# A nanobody against a Leptotrichiaceae VRR-NUC domain protein

The surface this nanobody covers on its target, a VRR-NUC domain-containing protein from Leptotrichiaceae, consists of a largely hydrophobic strand, two helices bearing nonpolar and acidic side chains, and a lysine-rich loop. All structures and binding effects here are computed, so experiments could tell a different story.

Target: MNEKSLENKIKKHLKDNKHYYIKTHGSVFGKAGVPDLVACIDGKFIGIELKNPNGKGKISKLQIYNLDAILQSGGCTLLTDNYGDYIDFYNEITKKN

Starting nanobody: QVQLVESGGGLVQAEGSLRLSCLVSGDIFKFAILGWYRQAPGKQREFVARIDHLDVERYADSVRGRFTISKDNSKKTLYLQMGSLQPEDTAVYYCRLKFPGDYWGQGTQVTVSS

This is the structural model for those sequences.
Amino acid sequence: MNEKSLENKIKKHLKDNKHYYIKTHGSVFGKAGVPDLVACIDGKFIGIELKNPNGKGKISKLQIYNLDAILQSGGCTLLTDNYGDYIDFYNEITKKN
Amino acid sequence: QVQLVESGGGLVQAEGSLRLSCLVSGDIFKFAILGWYRQAPGKQREFVARIDHLDVERYADSVRGRFTISKDNSKKTLYLQMGSLQPEDTAVYYCRLKFPGDYWGQGTQVTVSS
């Protein structure tokens, strides 16, 4: 599975569960290194950074900076190269207490 | 580059305790899935415990209730507290950063004498 296929599966899962999300795109005026997807799930700000499964899963310092900023603001983050880990994450963050 | 260095192994009597540590270099520690694996002589490497970036813990059935995984993000250190040790826990214990990049430590020997 490549990164685009992974992204598409996650987007379908978000849509099927009626969660608002935005696919981020490079922008001259936007923040650099933002997560590939940002979503609102059960009132939480979620940042999802996707990595190509056939690479070593490299992450830039700017991507790390943005993930950390989301965490420090009280959001949740996921860094993943596979759909199974996304589903485990989703089940955990949507779990009732 | 990510490096993992285990410590805390040794020889201990049955029913004893040990605490393993794994120091991880790199900024990715708090976002990673971290775990402990072990390999006994003549056996394949097996899962022991993992903790993810949400602090969700999972354990192999053989160690549940006896071992506790934990981490300290500020020290970039993963821990395994091992209690009620038995001879069958004897193995080389490895720490793992599963993602991103899937990294392993060199291992630390744990020997439990009867």
């Amino acid at each position: 599975m490549n990164e685009k296929s992974l992204e598409n599966k996650i987007k379908k899962h978000l849509k099927d569960n009626k969660h608002y999300y935005i696919k981020t795109h490079g922008s001259v005026f936007g923040k650099a290194g933002v997560p590939d997807l940002v979503a609102c799930i059960d009132g939480k700000f979620i940042g999802i950074e996707l990595k190509n499964p056939n690479g070593k899963g490299k992450i830039s310092k700017l991507q790390i900076y943005n993930l950390d900023a989301i965490l420090q603001s009280g959001g949740c983050t996921l860094l993943t190269d596979n759909y199974g880990d996304y589903i485990d994450f989703y089940n955990e963050i949507t779990k009732k207490n | 580059q990510v490096q993992l260095v285990e410590s805390g192994g040794g020889l201990v009597q049955a029913e004893g305790s040990l605490r393993l540590s794994c120091l991880v270099s790199g900024d990715i520690f708090k976002f990673a899935i971290l775990g402990w694996y072990r390999q006994a002589p003549g056996k394949q490497r097996e899962f022991v415990a993992r903790i993810d970036h949400l602090d969700v813990e999972r354990y192999a059935d053989s160690v549940r209730g006896r071992f506790t995984i934990s981490k300290d993000n500020s020290k970039k250190t993963l821990y395994l507290q091992m209690g009620s040790l038995q001879p069958e826990d004897t193995a080389v214990y490895y720490c793992r950063l599963k993602f991103p990049g899937d990294y392993w430590g060199q291992g630390t020997q744990v020997t439990v004498s009867s």

Numbering is sequential along each chain, with no antibody scheme applied. Each mutant is built on and compared with the template, the best design up to that point.

## 1. Phe99→Trp

The binder's Phe99, in CDR3, rests against the target's Lys51, Leu79, Thr80 and Asp81. With tryptophan, predicted affinity falls. The mutant cannot be placed reliably, perhaps because the double ring is too bulky here.

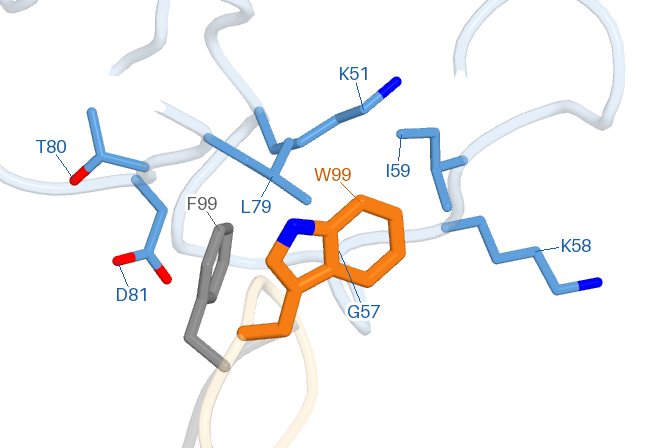
Phe99→Trp overlaid on the template's pose near target Lys51, Leu79 and Asp81, with the old side chain gray, the new one orange and target residues blue. In every panel, a dashed line is a polar contact in that particular model; the description keeps to bonds found in a majority of the models.

## 2. Phe31→Val

In CDR1, Phe31 lies on the target's helical Leu67, Asp68 and Leu71. Valine is predicted to weaken binding. The pose becomes uncertain; a short side chain probably cannot cover both leucines.

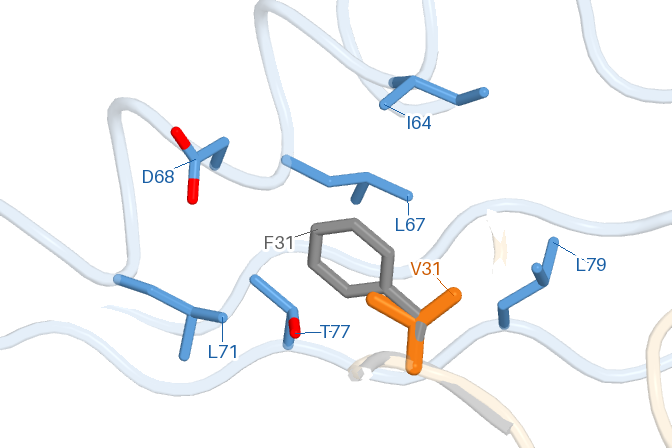
Phe31→Val overlaid on the template's pose, beside target Leu67, Asp68 and Leu71.

## 3. Phe99→Leu

Leucine replaces the binder's ring over target Lys51 and Leu79 through Asp81. Predicted affinity rises, and this mutant becomes the template. Leu99 touches only Leu79, so added contact cannot explain the gain; a smaller residue may let CDR3 settle more comfortably.

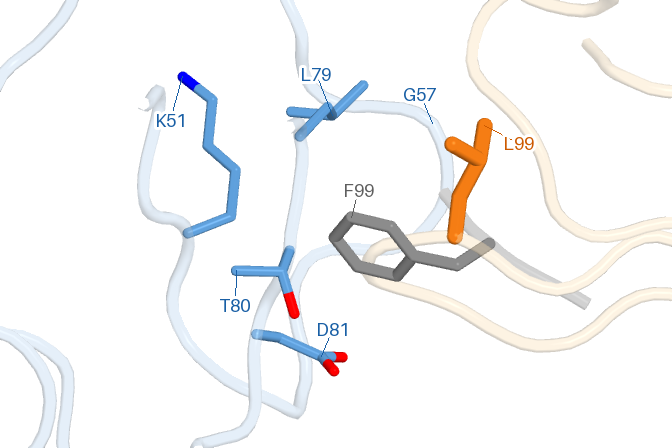
Phe99→Leu with target Lys51, Leu79, Thr80 and Asp81.

## 4. His53→Tyr

His53, in CDR2, hydrogen-bonds to the backbone of target Thr77 and leans on Phe89. Tyrosine brings a large predicted loss. No dependable pose emerges, and the longer ring seems unlikely to reproduce histidine's bond to the strand.

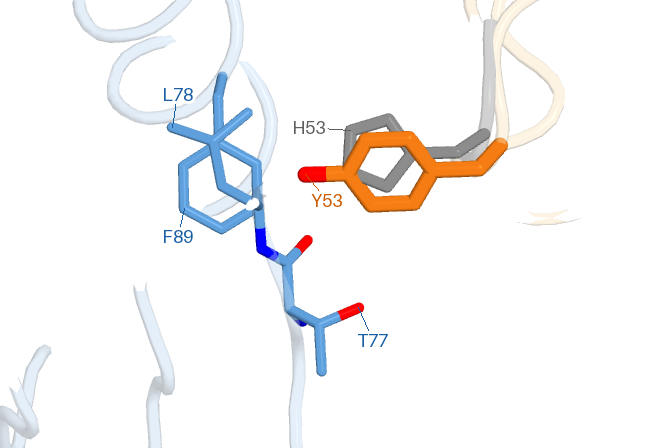
His53→Tyr overlaid on the template's pose, near target Thr77, Leu78 and Phe89.

## 5. Phe31→Tyr

The binder's Phe31, now touching target Leu79 as well as Leu67, Asp68 and Leu71, acquires a hydroxyl. Predicted affinity decreases. The binding mode is unresolved, but burying a polar group among leucines would plausibly be costly.

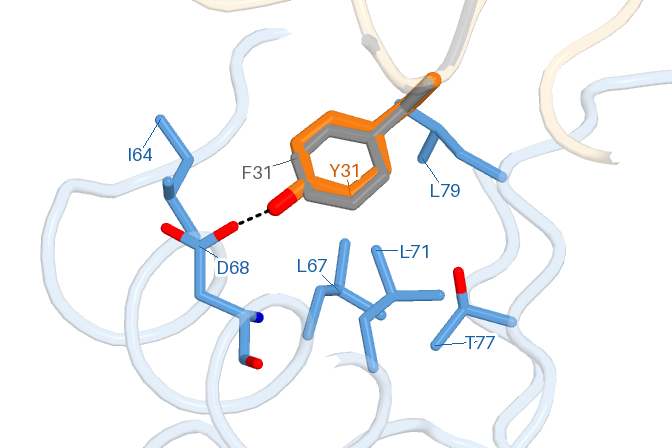
Phe31→Tyr among target Leu67, Asp68, Leu71 and Leu79.

## 6. Leu54→Ala

Leu54 of CDR2 sits against Phe89 and Glu92 on the target's C-terminal helix. Alanine is predicted to weaken binding greatly. The complex is poorly defined, probably because a methyl group leaves much of Phe89 uncovered.

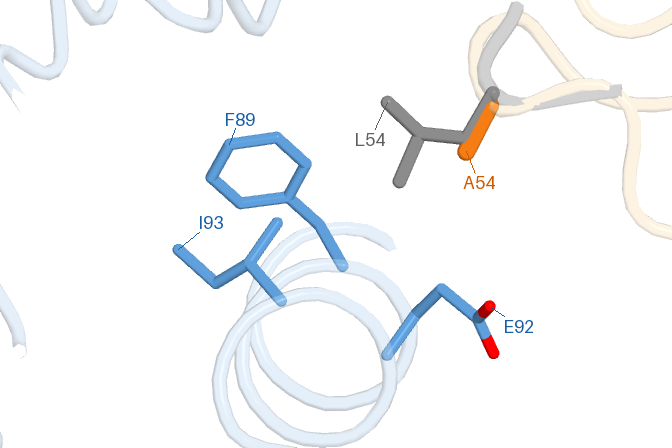
Leu54→Ala overlaid on the template's pose, near target Phe89 and Glu92.

## 7. Val56→Asn

Nearby in CDR2, Val56 contacts target Glu92. Asparagine gives a predicted loss. With the placement in doubt, the reason is unclear, though valine may suit the nonpolar stem of the glutamate better than an amide does.

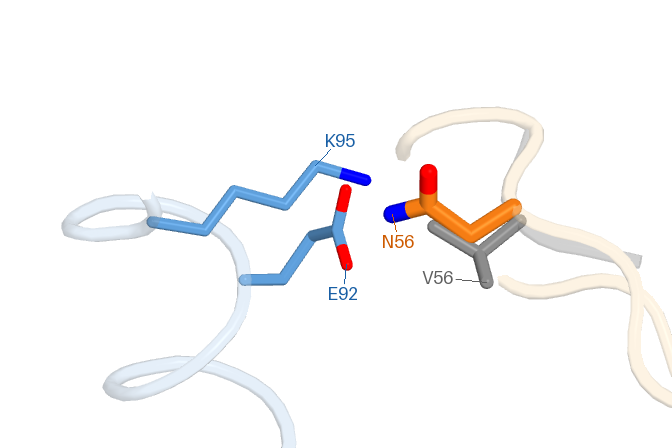
Val56→Asn beside target Glu92 and Lys95.

## 8. Pro100→His

In this template, CDR3's Pro100 nestles against target Lys51, Leu79, Thr80 and Asp81. With histidine, predicted affinity falls sharply. The model finds no convincing arrangement, suggesting too little room for the imidazole.

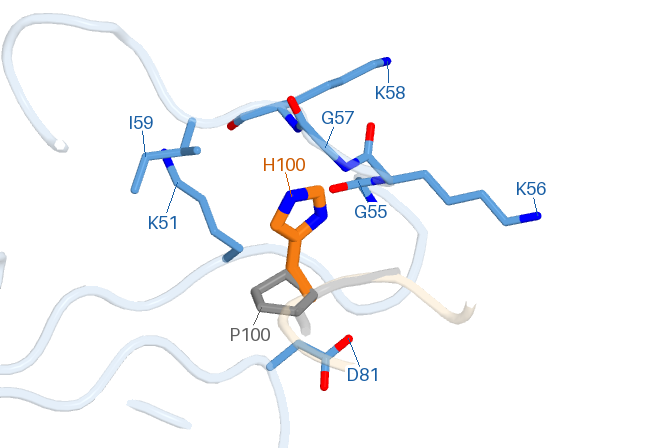
Pro100→His overlaid on the template's pose, near target Lys51, Lys58 and Asp81.

## 9. Pro100→Met

Methionine takes the place of the same binder proline, against target Lys51 and Leu79 through Asp81. The predicted loss is large. Again the pose is unreliable; since even a flexible, nonpolar chain fares badly, size is the likely obstacle.

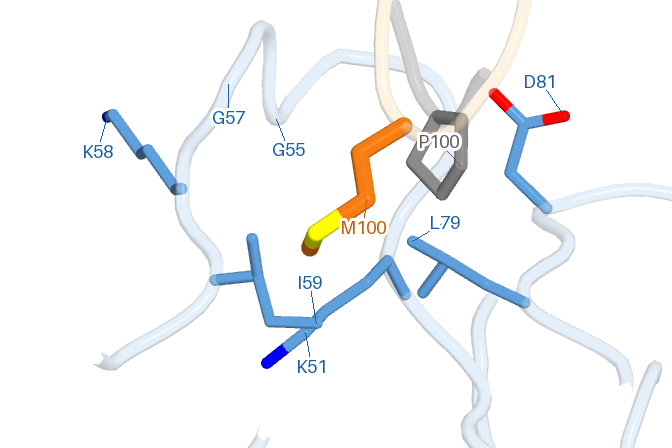
Pro100→Met overlaid on the template's pose, near target Lys51, Ile59 and Leu79.

## 10. Phe31→Trp

Tryptophan replaces the binder's Phe31 amid target Leu67, Asp68, Leu71 and Leu79. Predicted affinity decreases steeply. The mutant has no well-defined position. Smaller, more polar and larger residues all trail phenylalanine, which suggests a closely fitted hydrophobic site.

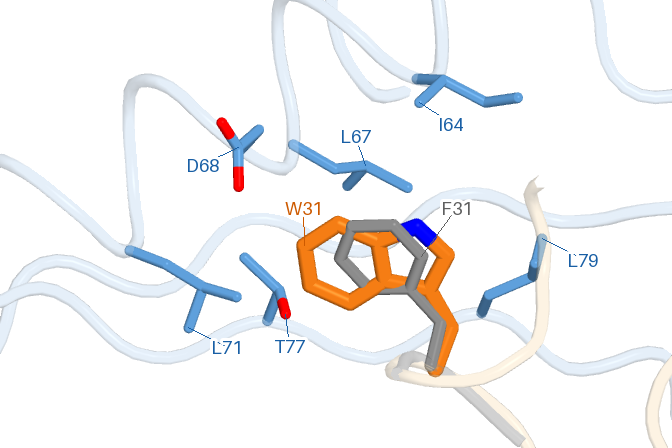
Phe31→Trp overlaid on the template's pose, among target Leu67, Leu71 and Leu79.

## 11. Lys30→Ser

Lys30, in CDR1, forms a salt bridge with target Asp68. Serine is predicted to weaken binding. Ser30 makes no lasting contact with the target, so the missing charge pair is the likely cause.

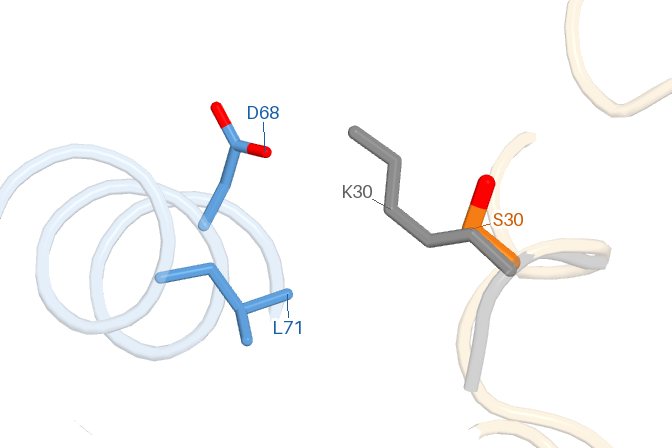
Lys30→Ser near target Asp68 and Leu71.

## 12. Lys30→Phe

Here the binder lysine paired with target Asp68 becomes aromatic. Predicted affinity falls a long way. The pose cannot be trusted, but phenylalanine necessarily forfeits the salt bridge and may also crowd the carboxylate.

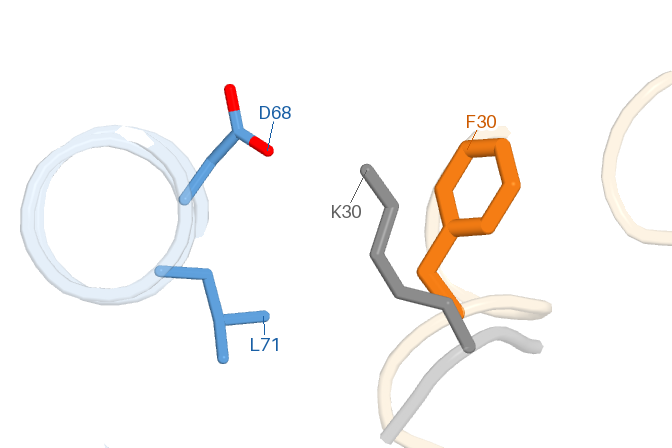
Lys30→Phe near target Asp68 and Leu71.

## 13. Leu99→Pro

The binder's Leu99, touching only target Leu79, becomes proline. The result is a large predicted gain, and the mutant takes over as template.

Pro99 lies against Leu79, Thr80 and Asp81, and other contacts shift too. Binder Ile33 meets target Asp85, binder Lys98 switches its salt bridge from Asp85 to Asp81, and binder Pro100 leaves Leu79 and gains Lys58. Compact and rigid, proline may hold CDR3 in a shape that fits the strand.

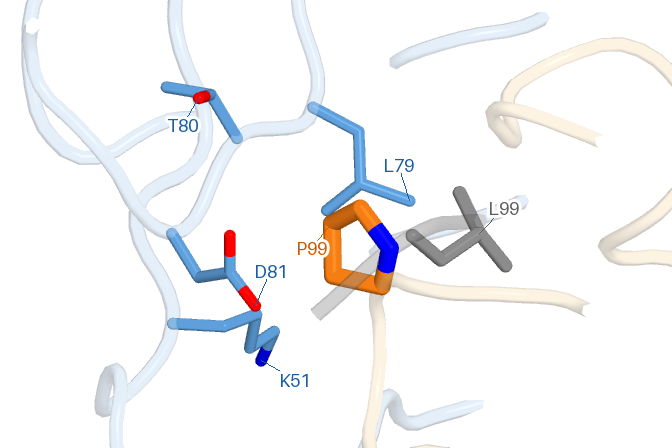
Leu99→Pro with target Lys51, Leu79, Thr80 and Asp81.

## 14. Arg58→Lys

Arg58 of CDR2 makes a salt bridge with target Asp88. With lysine, predicted affinity is essentially unchanged, and the template keeps arginine. The bridge survives, so either positive side chain appears to serve.

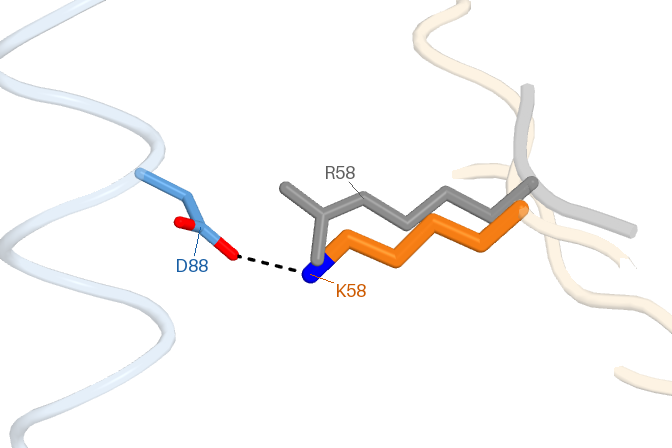
Arg58→Lys opposite target Asp88.

## 15. Ile28→Lys

CDR1's Ile28 now tucks against target Ile59 and Leu79. Lysine causes a large predicted loss. No secure pose is found, as might be expected from putting a charge into a hydrophobic contact near the target's own Lys58.

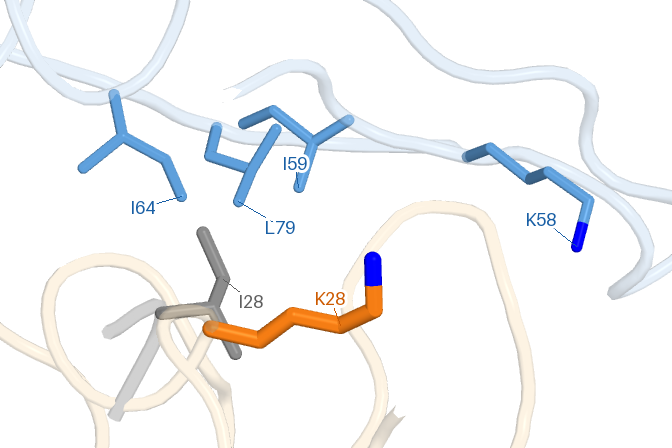
Ile28→Lys overlaid on the template's pose, near target Lys58, Ile59 and Leu79.

## 16. Pro100→Ala

The binder's Pro100 currently touches target Lys51, Lys58 and Ile59. With alanine, predicted affinity increases, making this the new template.

Ala100 keeps all three contacts and adds Leu79. Binder Lys98 regains its bridge to Asp85, while binder Asp102 loses a backbone hydrogen bond to target Gly55. A small residue probably fits more deeply, consistent with the histidine and methionine results, although those mutants lacked Pro99.

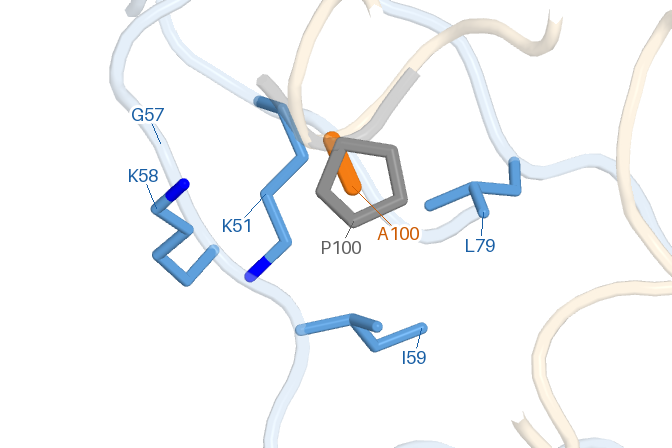
Pro100→Ala with target Lys51, Lys58, Ile59 and Leu79.

## 17. Lys98→Arg

Lys98, in CDR3, pairs with target Asp85. Arginine is predicted to strengthen binding and is retained. Arg98 bridges to both Asp81 and Asp85, probably because its broad guanidinium group can span the two carboxylates.

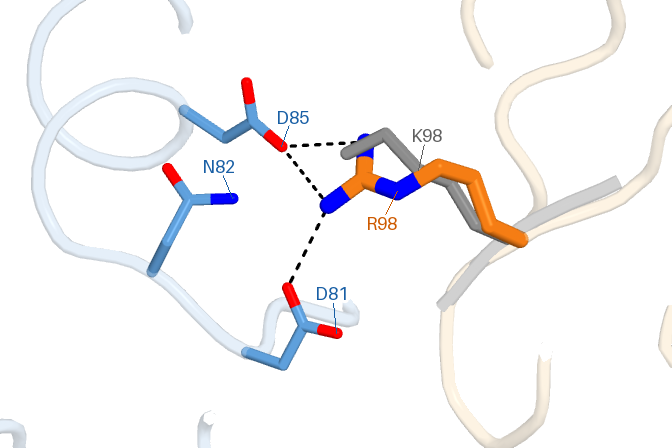
Lys98→Arg beside target Asp81, Asn82 and Asp85.

## The final design

The best design carries Lys98→Arg/Phe99→Pro/Pro100→Ala, all in CDR3. Its predicted affinity is far above that of the starting nanobody, and its interface is modelled with confidence.

Final nanobody: QVQLVESGGGLVQAEGSLRLSCLVSGDIFKFAILGWYRQAPGKQREFVARIDHLDVERYADSVRGRFTISKDNSKKTLYLQMGSLQPEDTAVYYCRLRPAGDYWGQGTQVTVSS

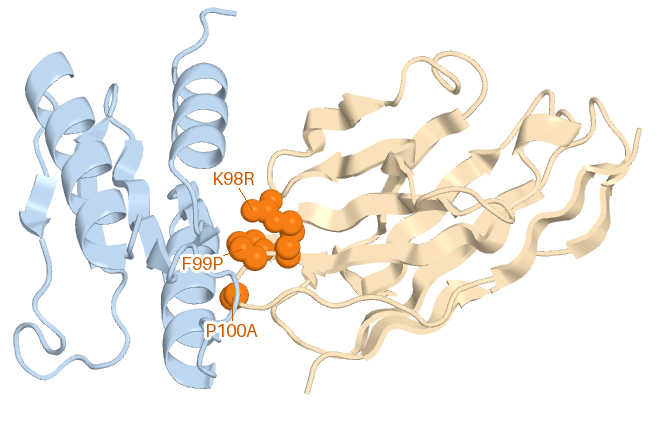
The final complex, with the target pale blue, the binder pale orange and side chains that differ from the start as orange spheres.

## What this target wants

The predictions favor hydrophobic cover around the target's central strand. Binder Ile28 meets Ile59 and Leu79, Phe31 fits among Leu67, Leu71 and Leu79, and Leu54 and Val56 lie along the helix bearing Phe89 and Glu92. His53 adds a hydrogen bond to the Thr77 backbone. In CDR3, compact residues do best: proline at binder position 99 and, alongside it, alanine at 100.

The target's aspartates call for positive partners: Lys30 for Asp68, Arg98 for Asp81 and Asp85, and arginine or lysine at 58 near Asp88. Binder Arg50 also pairs with Asp85, though no mutant tests it.

The same predictions argue against bulk at binder positions 99 and 100, charge at 28, loss of charge at 30, a shortened side chain at 54, tyrosine at 53, asparagine at 56, and any of the tested replacements for Phe31.